Q: A histidine, one of an adjacent pair, sits on a glutamine-rich helix of the target, a DUF1484 family protein from the Telluria group. A 73-residue helical minibinder is modelled against it.

The target is MLPTLEIHHRFQLLTQAVGQAAQACSGERLLPAELRNSVQRLDQHADKLGEMLATADSAQLERLLAAMRVLVERARQVCINVPQISAHTRSAVQAVQSQLQELQTDLSTRA

The starting binder is SDDDDDEIEEELRRLSRILQGYYDIAERKLRAYRARLREEGPDPETEAEILRLYYIMFELFAQMRALRRRLDA

A model of the two together, with the target as the first chain:
């Protein structure tokens, strides 16, 4: 049961970071479309994490996390390439990357 | 409209505060449970309690996501 609780904790941290990034993007009027779209899609995938906690097998989970890694990398690259993006938004995108890495690490060490 | 967007943003702030409250409770309970587990072993009631908190938080995230989609429309 504790490993299940730790995975839920990691999912919660990741979901929270994605929500904060989505909120930051909503507050920034001149945000590049690619960043806004990537974060919106991240938000949609985070919703699927919540649905998958009771029912998803490991392969479905890994596919979802792989898709999220691609989206986070796109968002991170936009933040690097567009200096006008606020520090708040940059920090939010970095937090998503950090939480996704932590979750991937935890899942890998349990294999 | 600007008035509808303001109402959605206010509701998002309200839900965010509620979510933070649940997160703080779950974090404290999980931290305490990790410590007790080493000395006292598994406690399924405590585990179920923490899982219920995560379930509530995921439902709150879904509500917030739906509101953000309305802002983007």
């Amino acid at each position: 049961m504790l490993p299940t609780l730790e995975i839920h904790h990691r999912f919660q941290l990741l979901t929270q970071a994605v929500g904060q990034a989505a909120q930051a993007c909503s507050g920034e009027r001149l945000l590049p479309a690619e960043l806004r779209n990537s974060v919106q899609r991240l938000d949609q995938h985070a919703d699927k994490l919540g649905e998958m906690l009771a029912t998803a097998d490991s392969a479905q989970l890994e596919r979802l996390l792989a898709a999220m890694r691609v989206l986070v990398e796109r968002a991170r690259q936009v933040c690097i390439n567009v200096p006008q993006i606020s520090a708040h938004t940059r920090s939010a995108v970095q937090a998503v990357q950090s939480q996704l890495q932590e979750l991937q690490t935890d899942l890998s060490t349990r294999a | 409209s600007d008035d509808d967007d303001d109402e959605i943003e206010e509701e998002l702030r309200r839900l965010s505060r509620i979510l933070q409250g649940y997160y703080d409770i779950a974090e404290r309970k999980l931290r305490a449970y990790r410590a007790r587990l080493r000395e006292e072993g598994p406690d399924p009631e405590t585990e179920a309690e923490i899982l219920r908190l995560y379930y509530i938080m995921f439902e709150l995230f879904a509500q917030m996501r739906a509101l953000r989609r309305r802002l983007d429309a």

How should I read the answers?

A: The structures and all effects on binding are a prediction model's estimates, presumably reasonable ones, and none is a measurement. Each candidate is built from the best design so far and compared with it.

Q: What does M57->L do, on the binder's second helix?

A: The candidate ranks about level, so methionine stays. Leucine rests against the target's Q12 as methionine does, and neither side chain offers that amide a good polar partner.

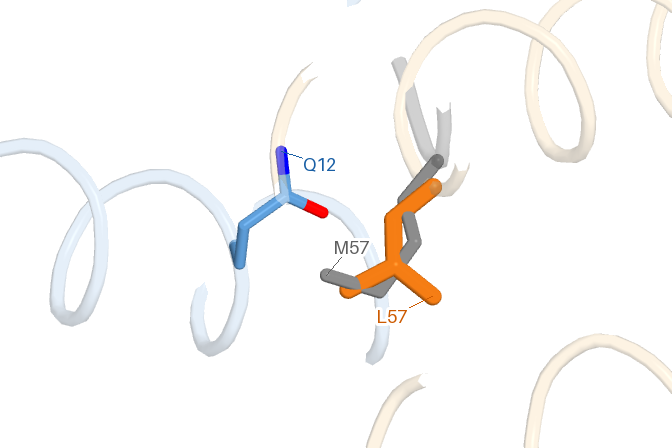
M57->L beside the target's Q12, with the old side chain gray, the new one orange and target residues blue. The close-ups each come from a single predicted structure, whose polar contacts are dashed; the text goes by what most predictions agree on, which may be fewer bonds.

Q: And R65->N, further along that helix?

A: Predicted binding is essentially unchanged, and arginine is kept. R65 forms salt bridges with the target's D43 and D47. Asparagine instead hydrogen-bonds to D47 and the backbone of D43, which may make up for the lost charge pairing.

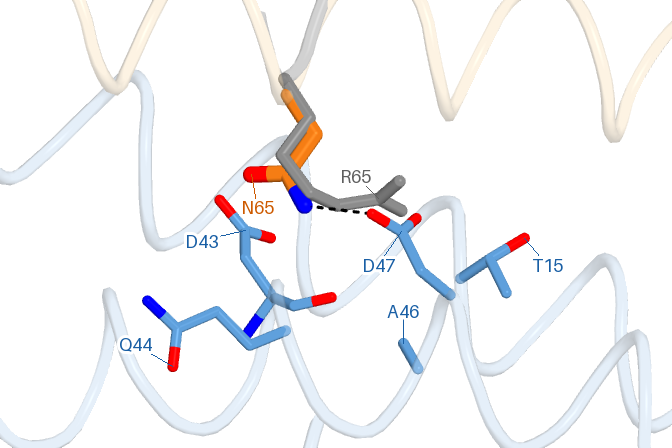
R65->N with the target's T15, D43, Q44, A46 and D47.

Q: What about Q20->E, on the first helix?

A: It makes no real difference to the ranking and is not adopted. The binder's Q20 only grazes the target's Q16, and glutamate finds no lasting partner, so there seems little at stake here.

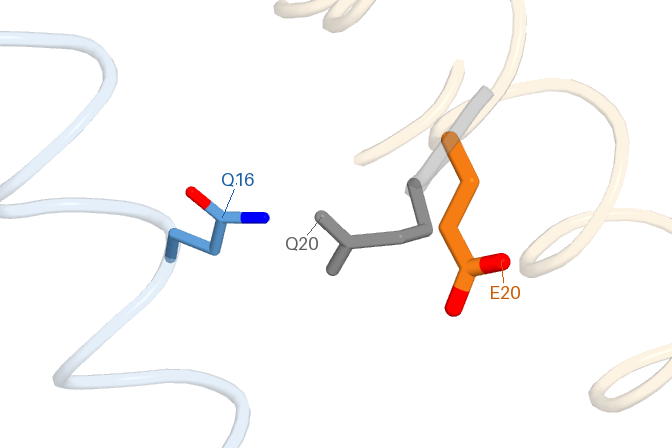
Q20->E near the target's Q16.

Q: What happens with R34->N/F61->T?

A: The modelled interaction is about as strong as before, and neither replacement is kept. At binder position 34, a salt bridge to the target's E6 becomes a hydrogen bond. F61 lies against the target's T15 and Q16, whereas threonine touches T15 and hydrogen-bonds to Q12. The two effects could be small or could cancel.

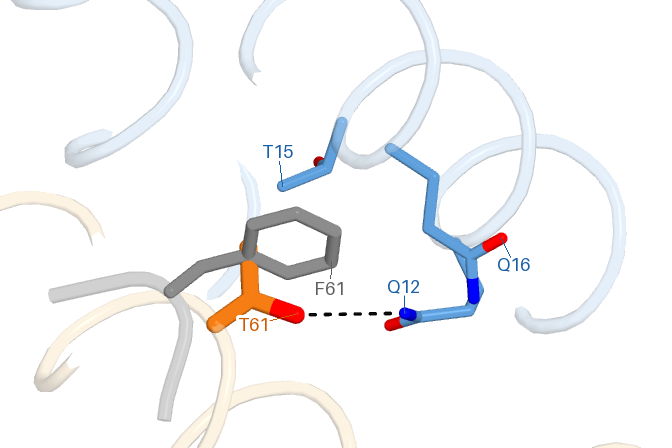
The F61->T replacement with the target's Q12, T15 and Q16.

Q: How does L30->V fare?

A: It ranks far lower and is discarded. L30, on the binder's first helix, packs against the target's L5 and H9, while the valine version has no reliable docked position. Valine is shorter and less at home in a helix, so lost reach or a less stable fold could be responsible.

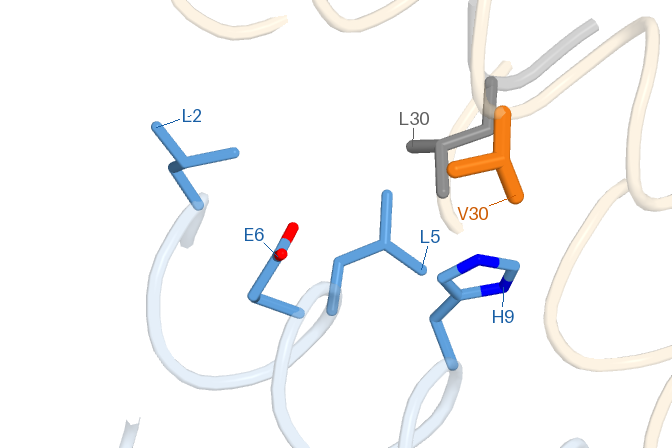
L30->V with the target's L2, L5, E6 and H9.

Q: What does M57->Q give?

A: It is predicted to stabilize the complex greatly, and becomes the best design so far. Glutamine keeps methionine's packing against the target's Q12 and adds a hydrogen bond to it. Since leucine brings no gain, pairing amide with amide is the likely reason. Elsewhere, the binder's E27 takes over from Y54 in hydrogen-bonding to the target's H9.

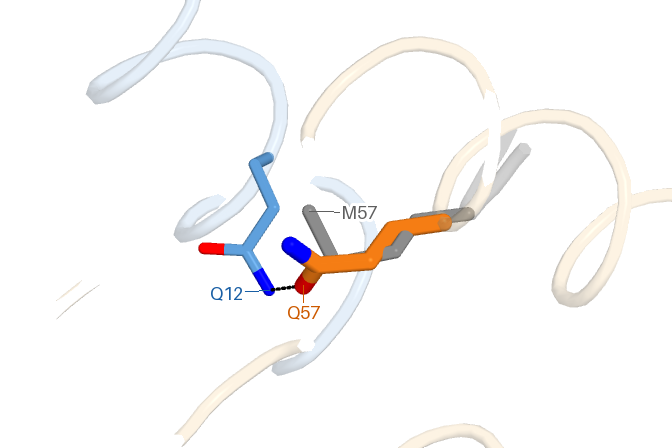
M57->Q beside the target's Q12.

Q: With Q57 in place, what about F61->Q, one turn along?

A: The modelled interaction gets stronger, and this replacement is carried forward too. The phenyl ring lies on the target's polar T15 and Q16 without bonding to either. Glutamine still packs on T15 and also hydrogen-bonds to it, which probably suits this surface better. The binder's D72 also regains a hydrogen bond to the target's Q40.

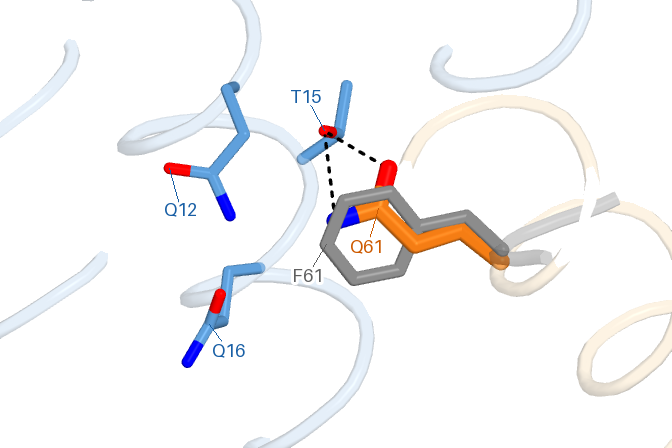
F61->Q with the target's Q12, T15 and Q16.

Q: And F58->H, next to Q57?

A: That is predicted to impair binding, so phenylalanine stays. F58 packs against the target's F11, Q12 and L53. Histidine keeps F11 and hydrogen-bonds to the target's H8 and Q12, but the binder's Q57 loses its bond to Q12 and its Y55 loses one to H8. The new bonds may merely displace existing ones, at the cost of nonpolar packing.

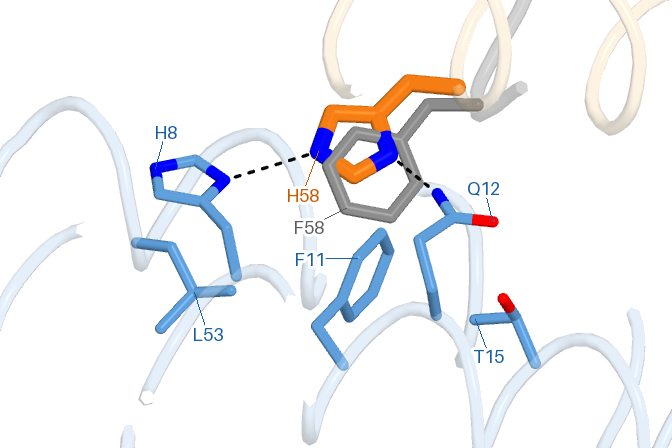
F58->H with the target's H8, F11, Q12, T15 and L53.

Q: What does R34->A do?

A: Predicted binding is much weaker, and arginine remains. Alanine touches the target's L2 but cannot replace the salt bridge to E6, and the binder's E27 loses its hydrogen bond to the target's H9. Asparagine, in the earlier pair of replacements, still bonds to E6, so a polar link to that glutamate may matter more than the charge itself.

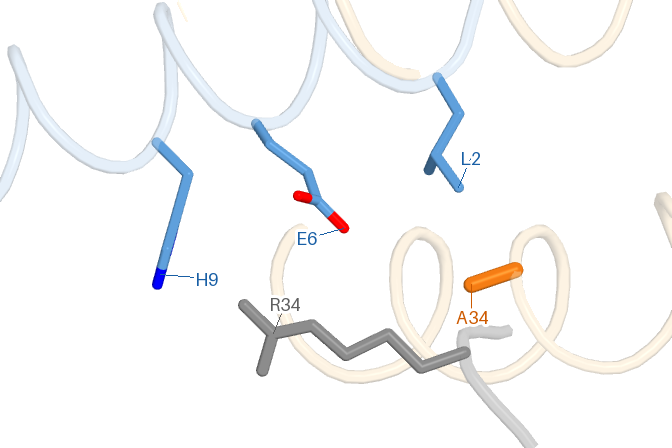
R34->A with the target's L2, E6 and H9.

Q: What about L12->R, early in the binder's first helix?

A: The candidate falls far down the ranking and is dropped. The binder's L12 only brushes the target's Q23, yet with arginine there the complex cannot be placed with confidence. So faint a contact does not explain this; perhaps the leucine supports the binder's own fold.

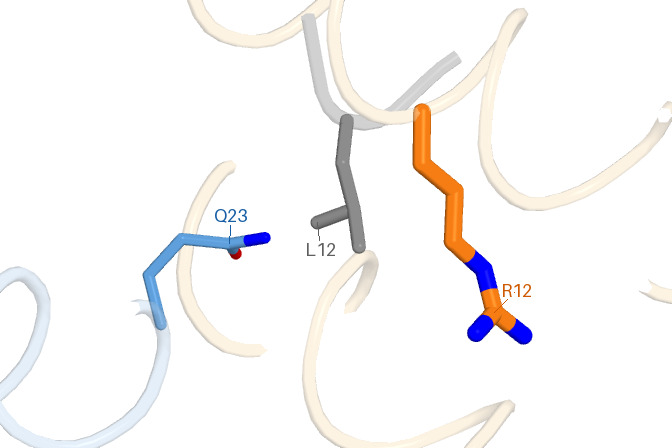
L12->R near the target's Q23, with the variant laid onto the earlier design's pose.

Q: How does Y23->L turn out?

A: It is predicted to destabilize the complex severely, so tyrosine stays. The binder's Y23 spreads across the target's Q12, L13 and Q16, while leucine makes no stable contact. Further along, the binder's L30 comes off the target's H9 and its Y33 off L5, suggesting that the large ring helps seat the whole first helix.

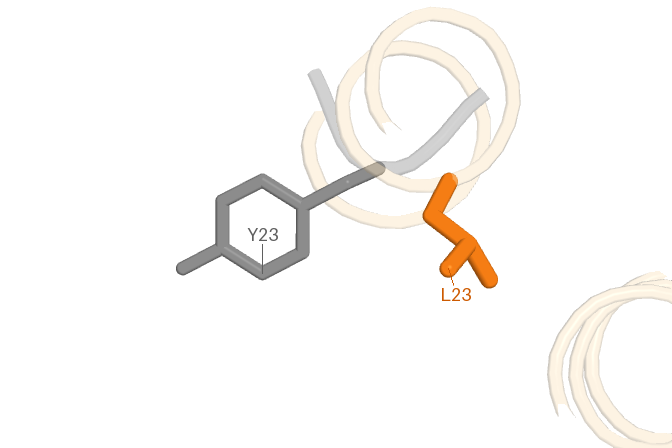
Y23->L, with the old binder laid onto the new pose and no target residue close enough to draw.

Q: And the binder's E39->A?

A: The ranking hardly moves, and the replacement is not taken up. Neither glutamate nor alanine has a persistent contact with the target, which fits a position outside the interface.

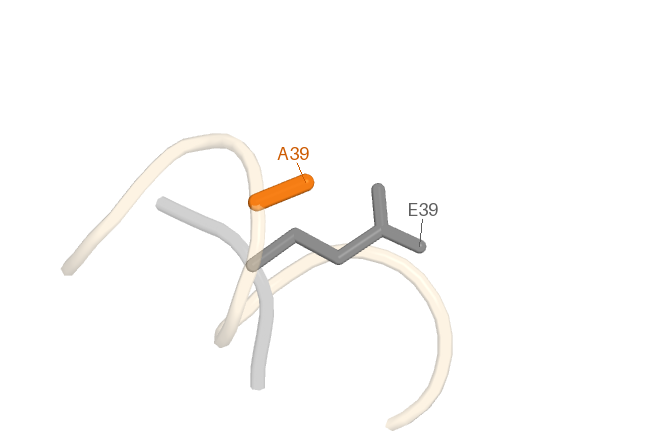
E39->A, with no target residue close enough to draw.

Q: What comes of L51->M, on the second helix?

A: The modelled interaction gets much weaker, and leucine is retained. L51 packs against the target's T4, L5 and H8, and methionine keeps only L5 and H8. The binder's E27 and L30 also lose the target's H9, and Y33 loses L5. A longer, more flexible side chain may shift how both helices sit.

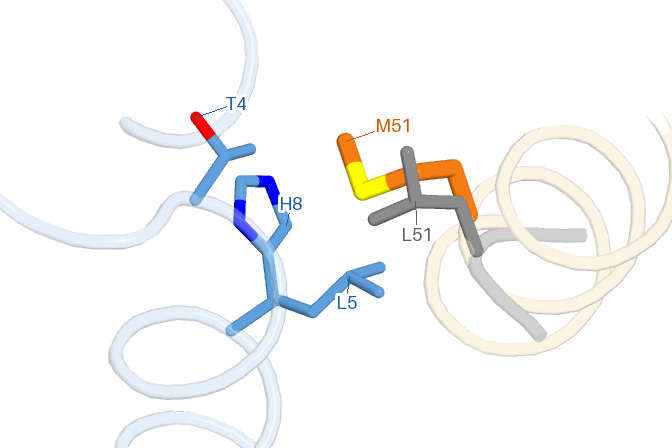
L51->M with the target's T4, L5 and H8.

Q: What about Y54->I/F58->L?

A: Together they are predicted to improve binding, giving a new best design so far. Isoleucine covers the target's H8, H9 and Q12, as tyrosine does. Leucine keeps Q12 but gives up phenylalanine's contacts with F11 and L53. Meanwhile, the binder's Q61 gains a hydrogen bond to the backbone of Q12 and packs on Q16. Smaller side chains may let the helix settle closer, though neither replacement can be credited alone.

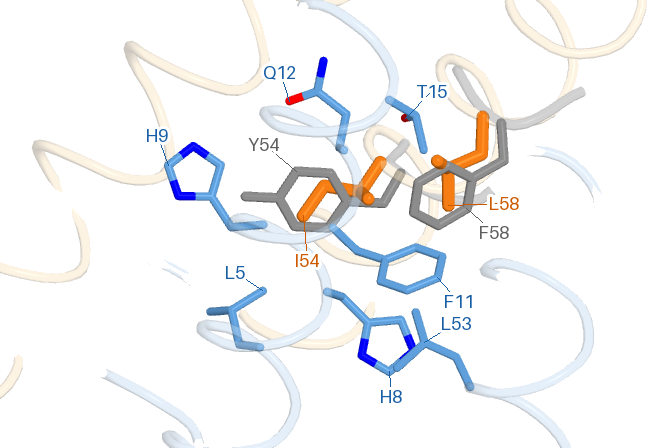
Y54->I/F58->L with the target's L5, H8, H9, F11, Q12, T15 and L53.

Q: From there, what does Q57->A do?

A: It ranks lower, so glutamine stays. Alanine still touches the target's Q12 but cannot hydrogen-bond to it. Taken with methionine and leucine, this suggests that the position needs the polar bond as well as the contact.

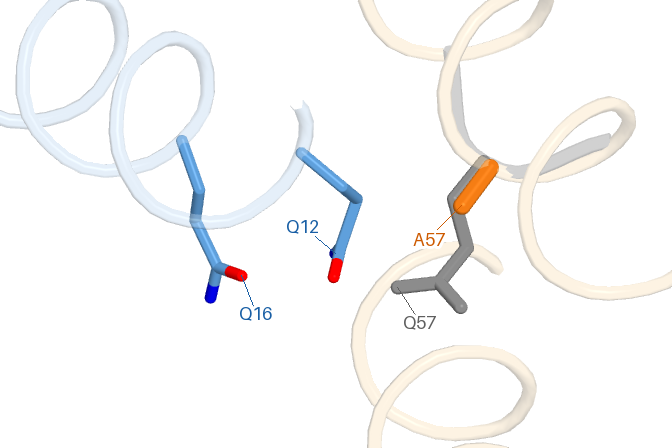
Q57->A with the target's Q12 and Q16.

Q: And L37->E, on the first helix?

A: Predicted binding stays about the same, and leucine is left in place. The binder's L37 touches the target's L2 in the starting design, but by now it has no regular contact, and neither does glutamate. That probably explains why a charge is tolerated.

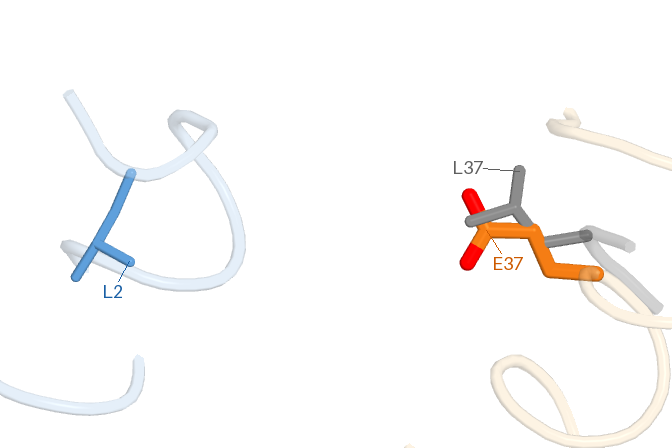
L37->E near the target's L2.

Q: How does L51->I fare?

A: It is predicted to impair binding sharply and is set aside. Leucine sits against the target's L5 and H8, while the isoleucine version yields no trustworthy arrangement of the complex. Isoleucine is the same size but branches nearer the backbone. As methionine also ranks far lower, this spot appears to depend on leucine's particular shape.

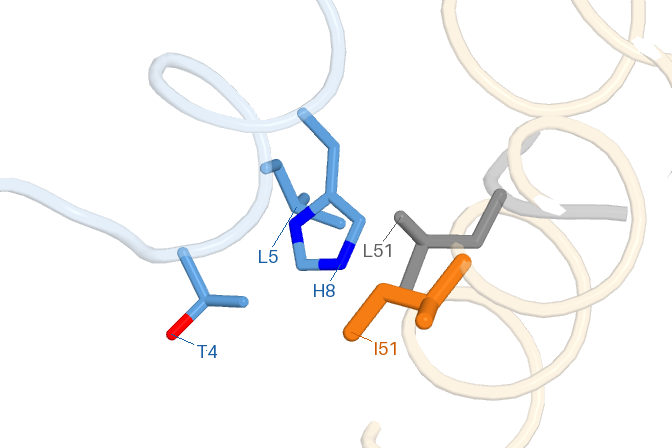
L51->I with the target's T4, L5 and H8.

Q: Which design is best overall?

A: The one carrying Y54->I/M57->Q/F58->L/F61->Q. It ranks far higher than the start, and its interface is predicted with confidence.

Its sequence is SDDDDDEIEEELRRLSRILQGYYDIAERKLRAYRARLREEGPDPETEAEILRLIYIQLELQAQMRALRRRLDA

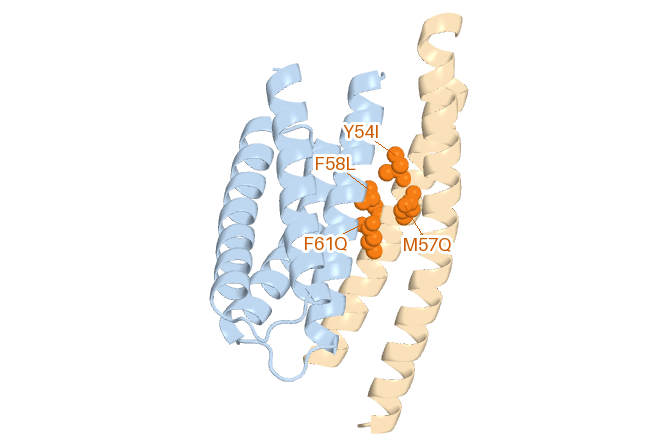
The whole final complex, with the target pale blue, the binder pale orange and the side chains that differ from the start as orange spheres.

Q: What does this target want from a binder?

A: The predictions favor close nonpolar packing around the target's L5, H8 and H9, supplied by leucines at binder positions 30 and 51 and supported by Y33 and I50. They favor keeping the binder's Y23 against the target's Q16, and a polar partner for the target's E6 at position 34, here arginine.

Along the target's Q12, T15 and Q16, they favor glutamines at binder positions 57 and 61, which both pack and hydrogen-bond. Beside these, the aliphatic pair I54 and L58 ranks above the original aromatic pair. The binder's R65, R68 and R69 meet the target's acidic D43 and D47, although asparagine does about as well at 65.

The replacements to avoid, on these predictions, are valine at 30, methionine or isoleucine at 51, leucine at 23, alanine at 34 or 57, histidine at 58 and arginine at 12. Binder positions 20, 37 and 39 barely respond to the replacements tried.